# Reading the interface of a minibinder for a DUF3617 family protein

The target is a DUF3617 family protein from a Methylobacteriaceae bacterium.

Target sequence: MNSKLIAVAVIGAAAFTTSLPARADGSFEIVNTNEKATIIKMWTAAYGQPKDPWKEIEIKQPIRPRTTSRFDHSGNICNEDIKVRFDDGYEHTFENVNVCDGPPLFIN

Starting binder sequence: SAADLSEEERLAKFDEQRDILLKNTPHGSIPLDKEMISDPKLIEAYIELLRIHYAAKGKSEAEFKAAEAKVRAMQ

Predicted complex (target, then binder):
Amino acid sequence: MNSKLIAVAVIGAAAFTTSLPARADGSFEIVNTNEKATIIKMWTAAYGQPKDPWKEIEIKQPIRPRTTSRFDHSGNICNEDIKVRFDDGYEHTFENVNVCDGPPLFIN
Amino acid sequence: SAADLSEEERLAKFDEQRDILLKNTPHGSIPLDKEMISDPKLIEAYIELLRIHYAAKGKSEAEFKAAEAKVRAMQ
Repeated sequence: MNSKLIAVAVIGAAAFTTSLPARADGSFEIVNTNEKATIIKMWTAAYGQPKDPWKEIEIKQPIRPRTTSRFDHSGNICNEDIKVRFDDGYEHTFENVNVCDGPPLFIN
Repeated sequence: SAADLSEEERLAKFDEQRDILLKNTPHGSIPLDKEMISDPKLIEAYIELLRIHYAAKGKSEAEFKAAEAKVRAMQ
């Protein structure tokens, strides 16, 4: 599937997103820069609270190689740790992520 | 210009910056930690990586410049 033509009207599609999430503007992106591995699981925990349990975030679709996924955030706490797991078993933790309006998280 | 690049060309330029930031690991984050933001070459590679990513997503120049400013303010 070539996605080149499919993405052509993305910017103009703002009028097609009639039911945006009710959350303010809290969201963050995960950018899988890996050429082969897929992100299959993701968790969050409160930043600076090492005893707090990891809470799994549902990934509606695995984040395939070379793709970006957006995750909406609701709530008043914007500093969280994010952990991801790839399908080859590798895990990585981003510490102190701004899940409300931080820059994209690039992971390989 | 980024608008004239094919997807393949854009990806190659993206990977060039990614590789500068990843060193020699097959996995790794591209974090904005103190070591990275204190090295001018690494910061510029990160900013270029953002630019290419924003262009590929069709984001505005203003959106990219806002993200760039946040990164540069972290130094």

All structures and binding outcomes here are computed predictions, with no affinity measurements behind them.

## The binder's loop and neighbouring helices

What is the predicted net effect on binding when the starting sequence becomes the S29I/L49D/K70N mutant?

A large net loss, and the model cannot place the mutant reliably. In the parent sequence, loop residue Ser29 hydrogen-bonds to target His92, Leu49 in helix 3 rests on target Phe106, and Lys70 in helix 4 pairs with target Asp101. Putting a charge against the Phe106 ring is plausibly costly, but the three mutations cannot be separated.

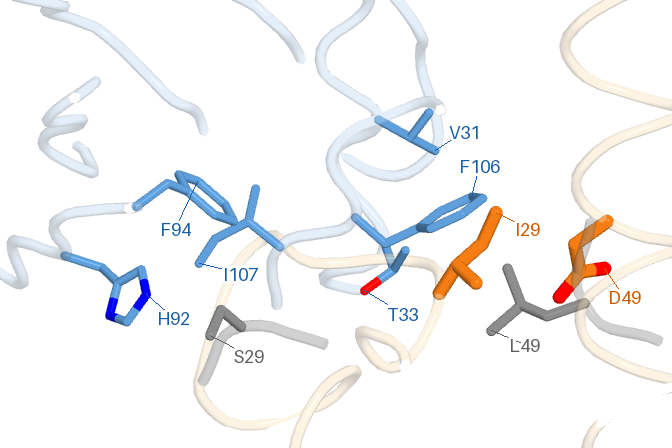
S29I and L49D near target His92, Phe94 and Phe106, overlaid on the parent pose, with old side chains gray, new ones orange and target residues blue. Throughout, dashed lines are the polar contacts of just the one model drawn; the text follows the consensus of the predictions, so the two can differ.

Assume L11K/S29N/L49A is introduced instead. Is binding predicted to drop?

Yes, steeply, again without a dependable pose. Binder Leu11 in helix 1 lies against target Arg66, which a lysine might repel, while alanine at 49 offers target Phe106 less greasy surface. The part played by binder Asn29 is unclear.

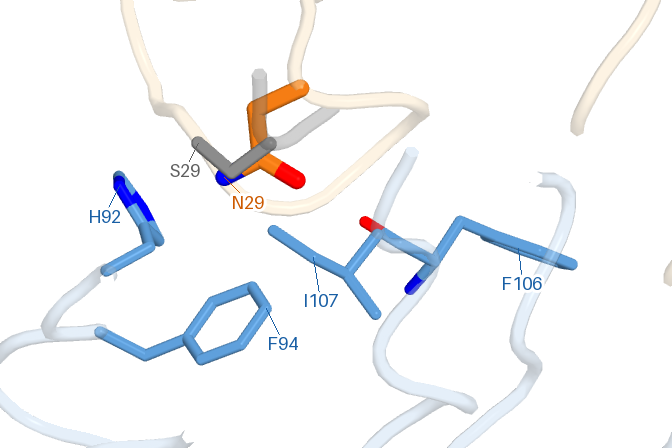
S29N near target His92 and Phe94, overlaid on the parent pose.

How, does H27M/S29M/H53N change predicted binding?

It erodes it, and the pose is uncertain. Binder His27 sits against target Phe86, Tyr90 and Asn108 and hydrogen-bonds to Asp88. Binder His53 bonds to target Glu29 and covers Val31, Thr68, Pro104 and Phe106. Histidine combines a flat ring with polar atoms, which neither replacement does, though the change at binder position 29 may also matter.

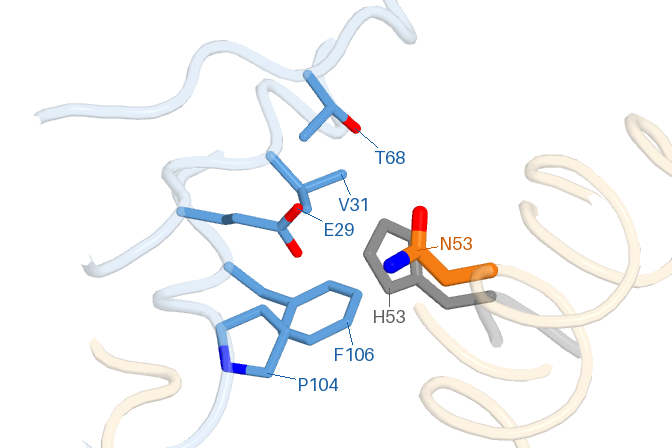
H53N with target Glu29, Val31, Thr68, Pro104 and Phe106.

Is the L11D mutant predicted to strengthen or weaken binding?

Neither; it stays about the same. Binder Leu11 touches target Arg66, whereas the aspartate makes no lasting contact despite its complementary charge. The leucine's contact seems to be worth little.

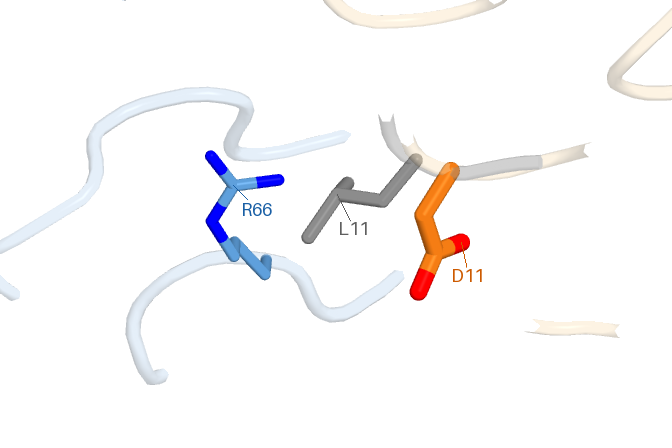
L11D beside target Arg66.

Is S29V a predicted upgrade over the parent sequence?

No, it is a sideways move. Valine still lies against target His92 and Phe94 but cannot make the serine's hydrogen bond to His92. That bond appears dispensable, which hints that its loss alone does not explain the earlier setbacks.

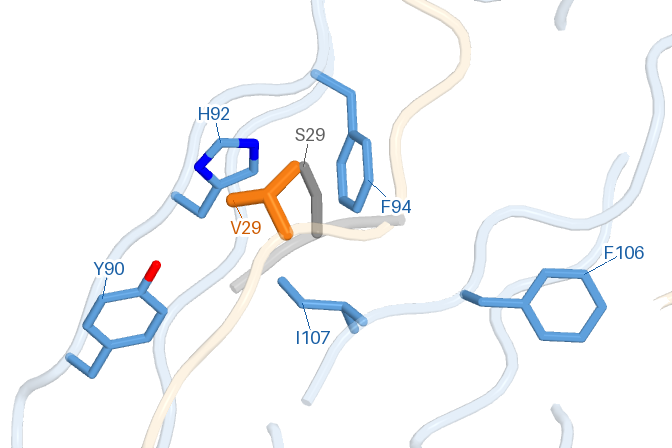
S29V with target Tyr90, His92 and Phe94.

## Around target Asn108

What net effect on binding is expected from L22T?

A large net gain, and this mutant becomes the parent sequence. Both leucine and threonine at this helix 1 position touch target Asn108, so the differences lie nearby. Binder Arg18 now presses against target Glu35 and Asn108, and the backbone of binder Pro26 bonds to target Asn34. Binder Gly28 gives up its backbone bond to target Asn108, and binder Ser29 leaves target His92. A smaller, more polar side chain may let the helix and loop settle better on this polar patch.

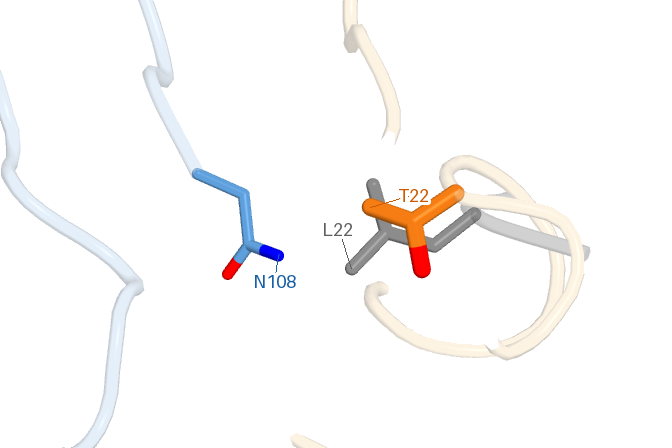
L22T beside target Asn108.

Suppose L11D/T22L/P31E is introduced. Is binding predicted to fall?

No, it should stay roughly level, and the parent sequence is kept. With binder Leu22 restored, the loop regains its old contacts and loses its bonds to target Asn34. Binder Asp11 makes no stable contact, while Glu31, replacing a proline that only grazes target Phe94, lies on that ring and bonds to target His92. The glutamate may offset the loss of Thr22, but this mutant cannot prove it.

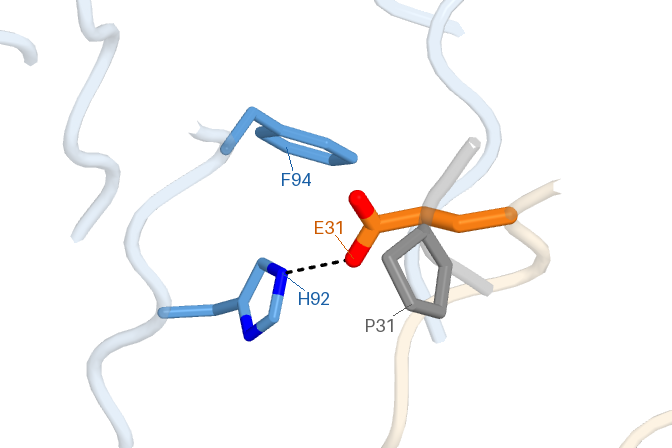
P31E with target His92 and Phe94.

What does R18Y do to predicted binding?

It erodes it badly. Binder Arg18 in helix 1 bonds to the backbone of target Thr33 and forms a salt bridge with Glu35. Tyrosine bonds to target Thr33 and Asn108 but has no charge to offer Glu35. The pose shifts and binder Pro26 lets go of target Asn34, suggesting that the arginine helps position its neighbours.

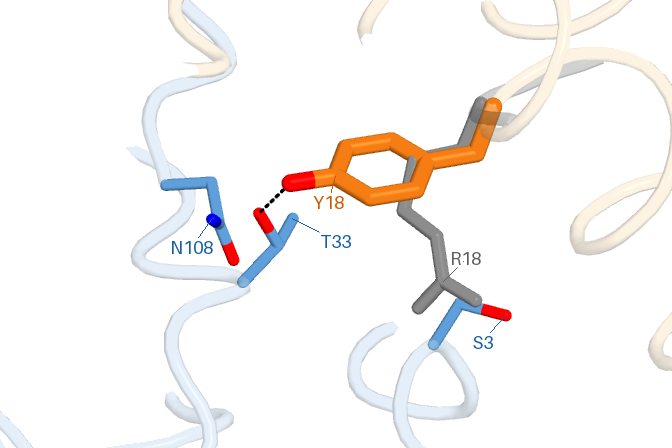
R18Y with target Thr33 and Asn108, the old binder overlaid on the new pose.

## The loop and the Phe106 surface

Should G28N/L32K/K70R strengthen or weaken binding?

It is predicted to weaken it. Binder Asn28 hardly reaches the target. Lys32 trades the leucine's contact with target Pro103 for bonds to the backbone of Glu95 and Asn96, and Arg70 does not keep the lysine's salt bridge to target Asp101. Binder Pro26 also loses its bonds to target Asn34 and Asn108, so a disturbed loop may outweigh the new contacts.

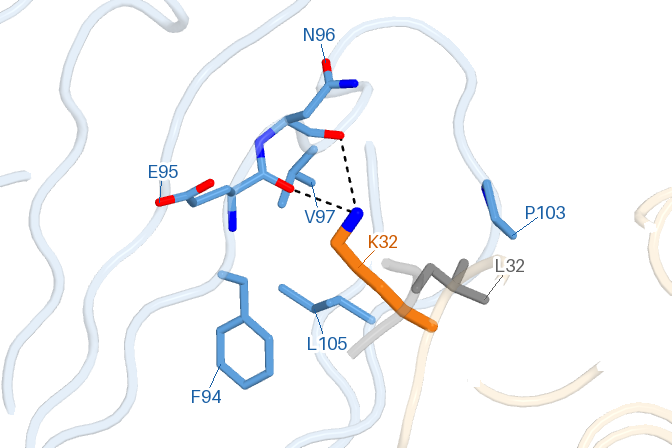
L32K with target Glu95, Asn96 and Pro103.

Is S29N/L49F/H53S expected to be an upgrade for binding?

No, it is a downgrade. Binder position 29 stays marginal, and Phe49 keeps target Phe106 while also reaching Thr33. Serine at 53, however, is too short to reproduce the histidine's contacts with target Glu29, Val31 and Thr68. That vacancy is a likely cause, though it is not tested alone.

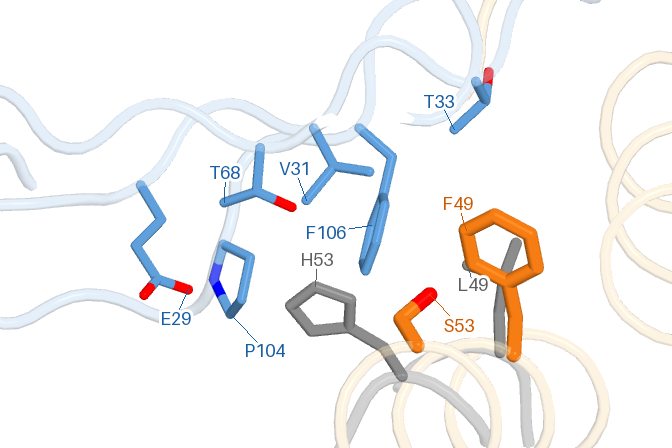
H53S and L49F with target Glu29, Val31, Thr33, Thr68 and Phe106.

What is the computed net effect of G28A on binding?

A net loss. Binder Gly28 only brushes the target, whereas the alanine mutant gains backbone bonds to target Asn108 and, through binder Ile30, to Phe106. The contacts do not explain the result. Glycine may allow a loop shape that larger residues disfavor, which would also fit the mutant carrying G28N.

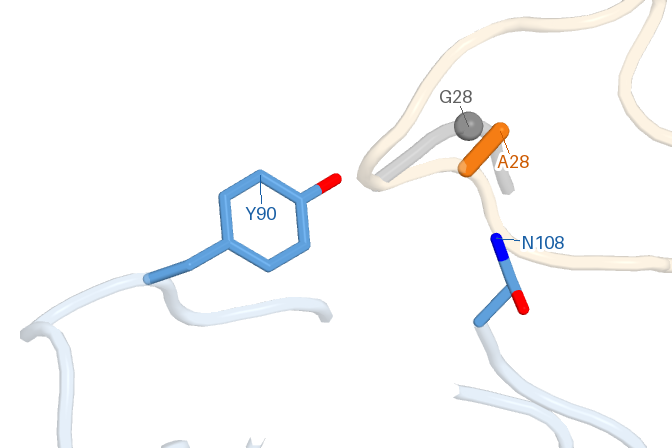
G28A with target Tyr90 and Asn108.

If H27N/H53F/K57I is introduced, is binding predicted to drop?

Yes, sharply, and the pose moves. Binder Asn27 turns to target His92, abandoning the histidine's contacts with Asn34, Phe86, Asp88 and Tyr90. Binder Phe53 slides from target Phe106 toward Thr33 and Arg66. Neither it nor Ile57 can keep the parent's polar links to target Glu29, a hydrogen bond from His53 and a salt bridge from Lys57. Any of these losses could contribute.

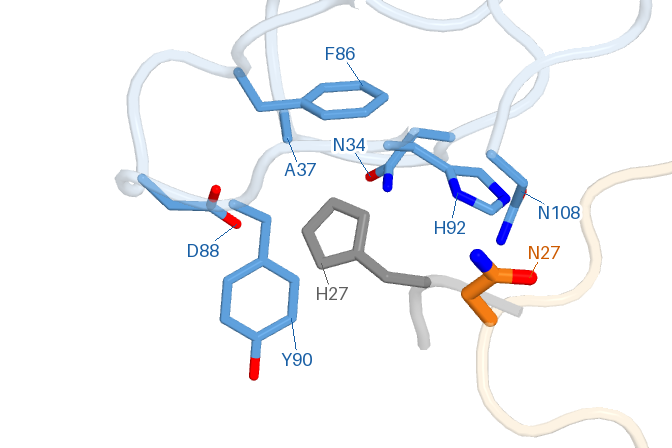
H27N with target Asn34, Phe86, Asp88, Tyr90 and His92.

How does A3Q/Q17M/P31E alter predicted binding?

It boosts it, and all three mutations pass into the new parent sequence. Binder positions 3 and 17 have no lasting target contact before or after. Glu31 lies against target Phe94 more fully than proline does, while binder Ile30 gains target Thr33 and binder His53 gains Pro104. The glutamate's carbon chain may suit the ring, but effects of the other two mutations on the binder's fold cannot be excluded.

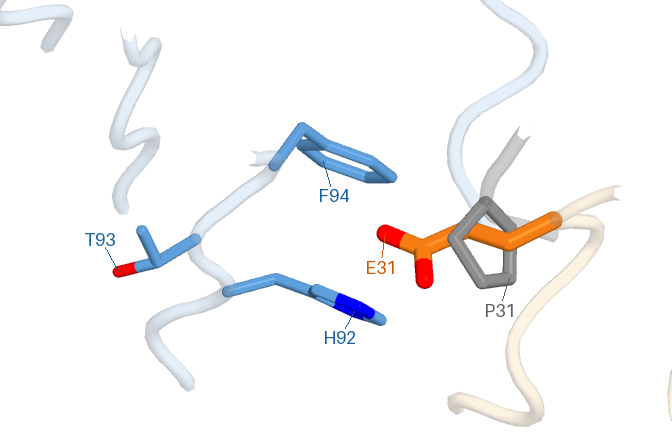
P31E with target His92, Thr93 and Phe94.

Is H53F alone predicted to tighten or loosen binding?

Neither, to any real degree, so the histidine stays. Phenylalanine loses the hydrogen bond to target Glu29 but, in a shifted pose, still covers Val31, Thr68, Pro104 and Phe106. A ring filling this space seems more important than the bond, consistent with the poorer mutants carrying asparagine or serine here.

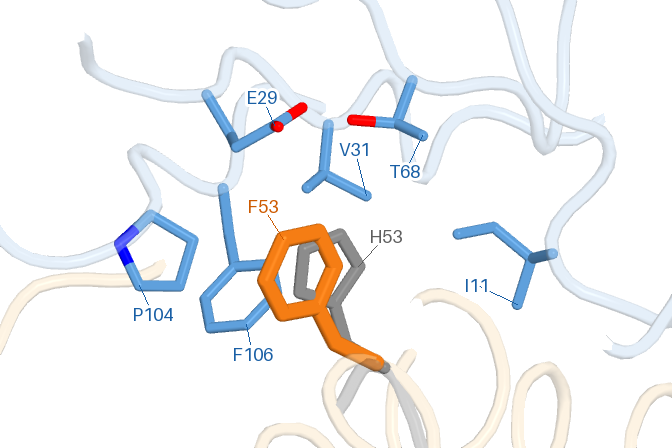
H53F with target Glu29, Val31, Thr68, Pro104 and Phe106, the old binder overlaid on the new pose.

Is I30M/I43F/H53F a predicted upgrade over the parent sequence?

No, it is a major downgrade. Binder Met30 touches target Thr33 and Phe106 as isoleucine does, position 43 remains off the interface, and Phe53 covers its usual patch. Yet the pose shifts, and binder Pro26 and His27 lose their bonds to target Asn34. Since H53F alone is tolerated, the other mutations, or the combination, probably unsettle the loop.

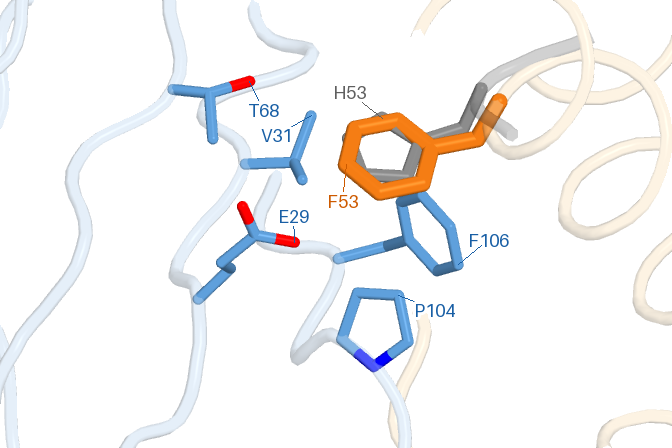
H53F with target Glu29, Val31, Thr68, Pro104 and Phe106.

## Around target Thr33 and Arg66

What net change in binding is predicted for R18Q?

A large net loss. Glutamine still hydrogen-bonds to target Thr33 but lacks the arginine's salt bridge to Glu35 and its contact with Asn108. The binder's loop again detaches from target Asn34. With both tyrosine and glutamine faring poorly, the long, positively charged side chain looks important.

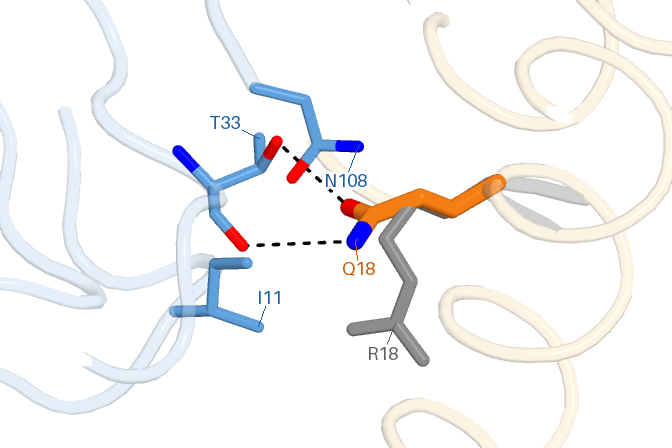
R18Q with target Thr33 and Asn108, the old binder overlaid on the new pose.

Assume L11D is made in the present parent sequence. Is binding expected to drop?

Yes. Binder Leu11 now has no regular target contact, and the aspartate gains a salt bridge to target Arg66, but binder His27 loses its hold on target Asn108. The new pair may draw the binder away from a more valuable contact. The same mutation is neutral in the starting sequence, so context matters.

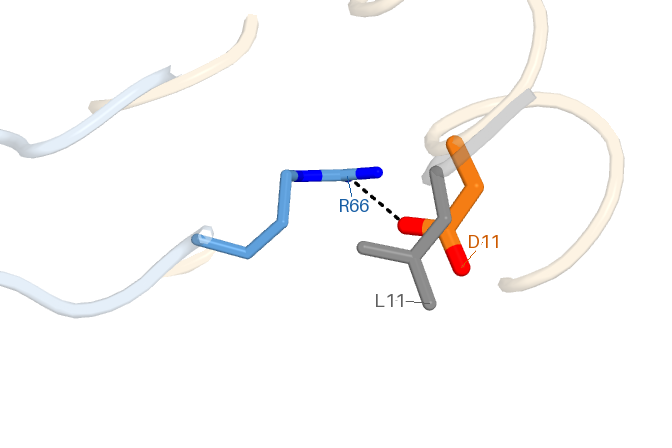
L11D beside target Arg66.

How is F14L predicted to affect binding?

It erodes it. Both residues at this helix 1 position touch target Thr33, but with leucine, binder Ile30 no longer does. The larger ring may support the packing between helix and loop, though the contacts give only a partial explanation.

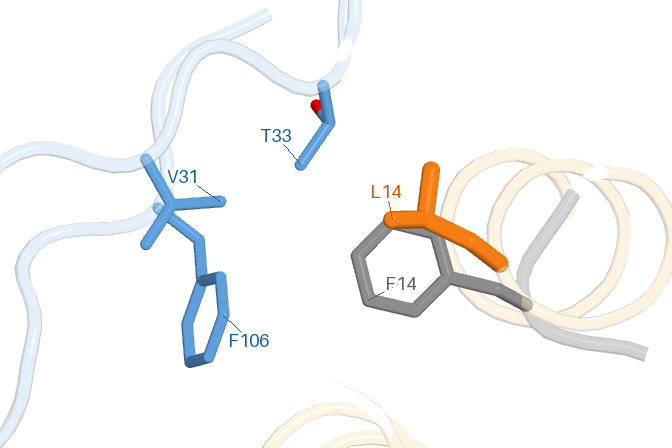
F14L with target Val31, Thr33 and Phe106.

Is the L11D/H27N/H53F mutant predicted to strengthen or weaken binding?

To weaken it greatly. Binder Asp11 pairs with target Arg66, but Asn27 retains none of the histidine's contacts and makes only a backbone bond to target His92. Binder Phe53 moves off target Pro104 and Phe106 toward Arg66. Both mutants carrying H27N fare very poorly, pointing to His27 as an anchor, although it is never changed alone.

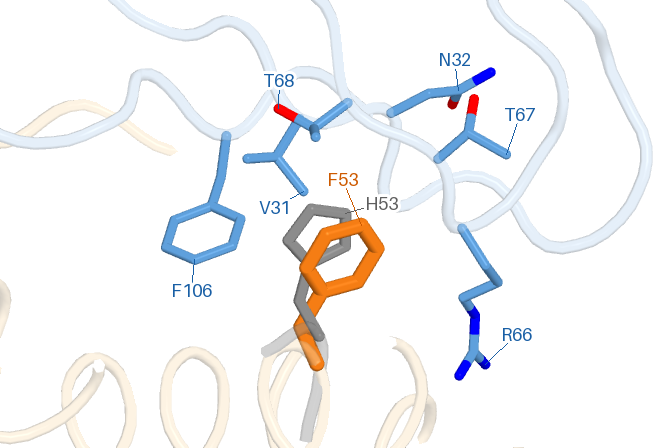
H53F with target Val31, Arg66, Thr68 and Phe106, the old binder overlaid on the new pose.

## What this target wants from a binder

The best design overall carries A3Q/Q17M/L22T/P31E. It has a confidently modelled interface and is predicted to bind far better than the starting sequence.

Final binder sequence: SAQDLSEEERLAKFDEMRDILTKNTPHGSIELDKEMISDPKLIEAYIELLRIHYAAKGKSEAEFKAAEAKVRAMQ

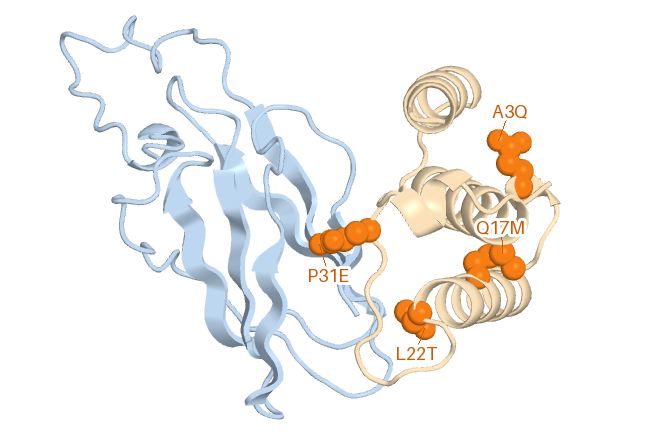
The final complex, with the target pale blue, the binder pale orange and side chains that differ from the start as orange spheres.

At the target's polar patch of Thr33, Asn34, Glu35 and Asn108, the predictions favor arginine at binder position 18, the small, polar threonine at 22 and phenylalanine at 14. In the binder's loop they favor glycine at 28 and, less directly, histidine at 27, which bonds to target Asn34 and Asp88 while lying against Phe86 and Tyr90. Binder position 29 tolerates serine or valine, and glutamate at 31 fits beside target Phe94, though its own benefit is unproven.

Around target Pro104 and Phe106, the models favor a hydrophobic cover formed by binder Ile30, Tyr46, Leu49, Leu50 and Tyr54, with a ring at 53, either histidine or phenylalanine.

They disfavor removing the charge at binder position 18 or enlarging 28, and, on evidence from combined mutations only, shrinking 49 or 53 or putting a charge at 49. Aspartate at binder position 11 brings no predicted gain even when it pairs with target Arg66, so an added contact counts for little if the loop loses its hold around target Asn34 and Asn108.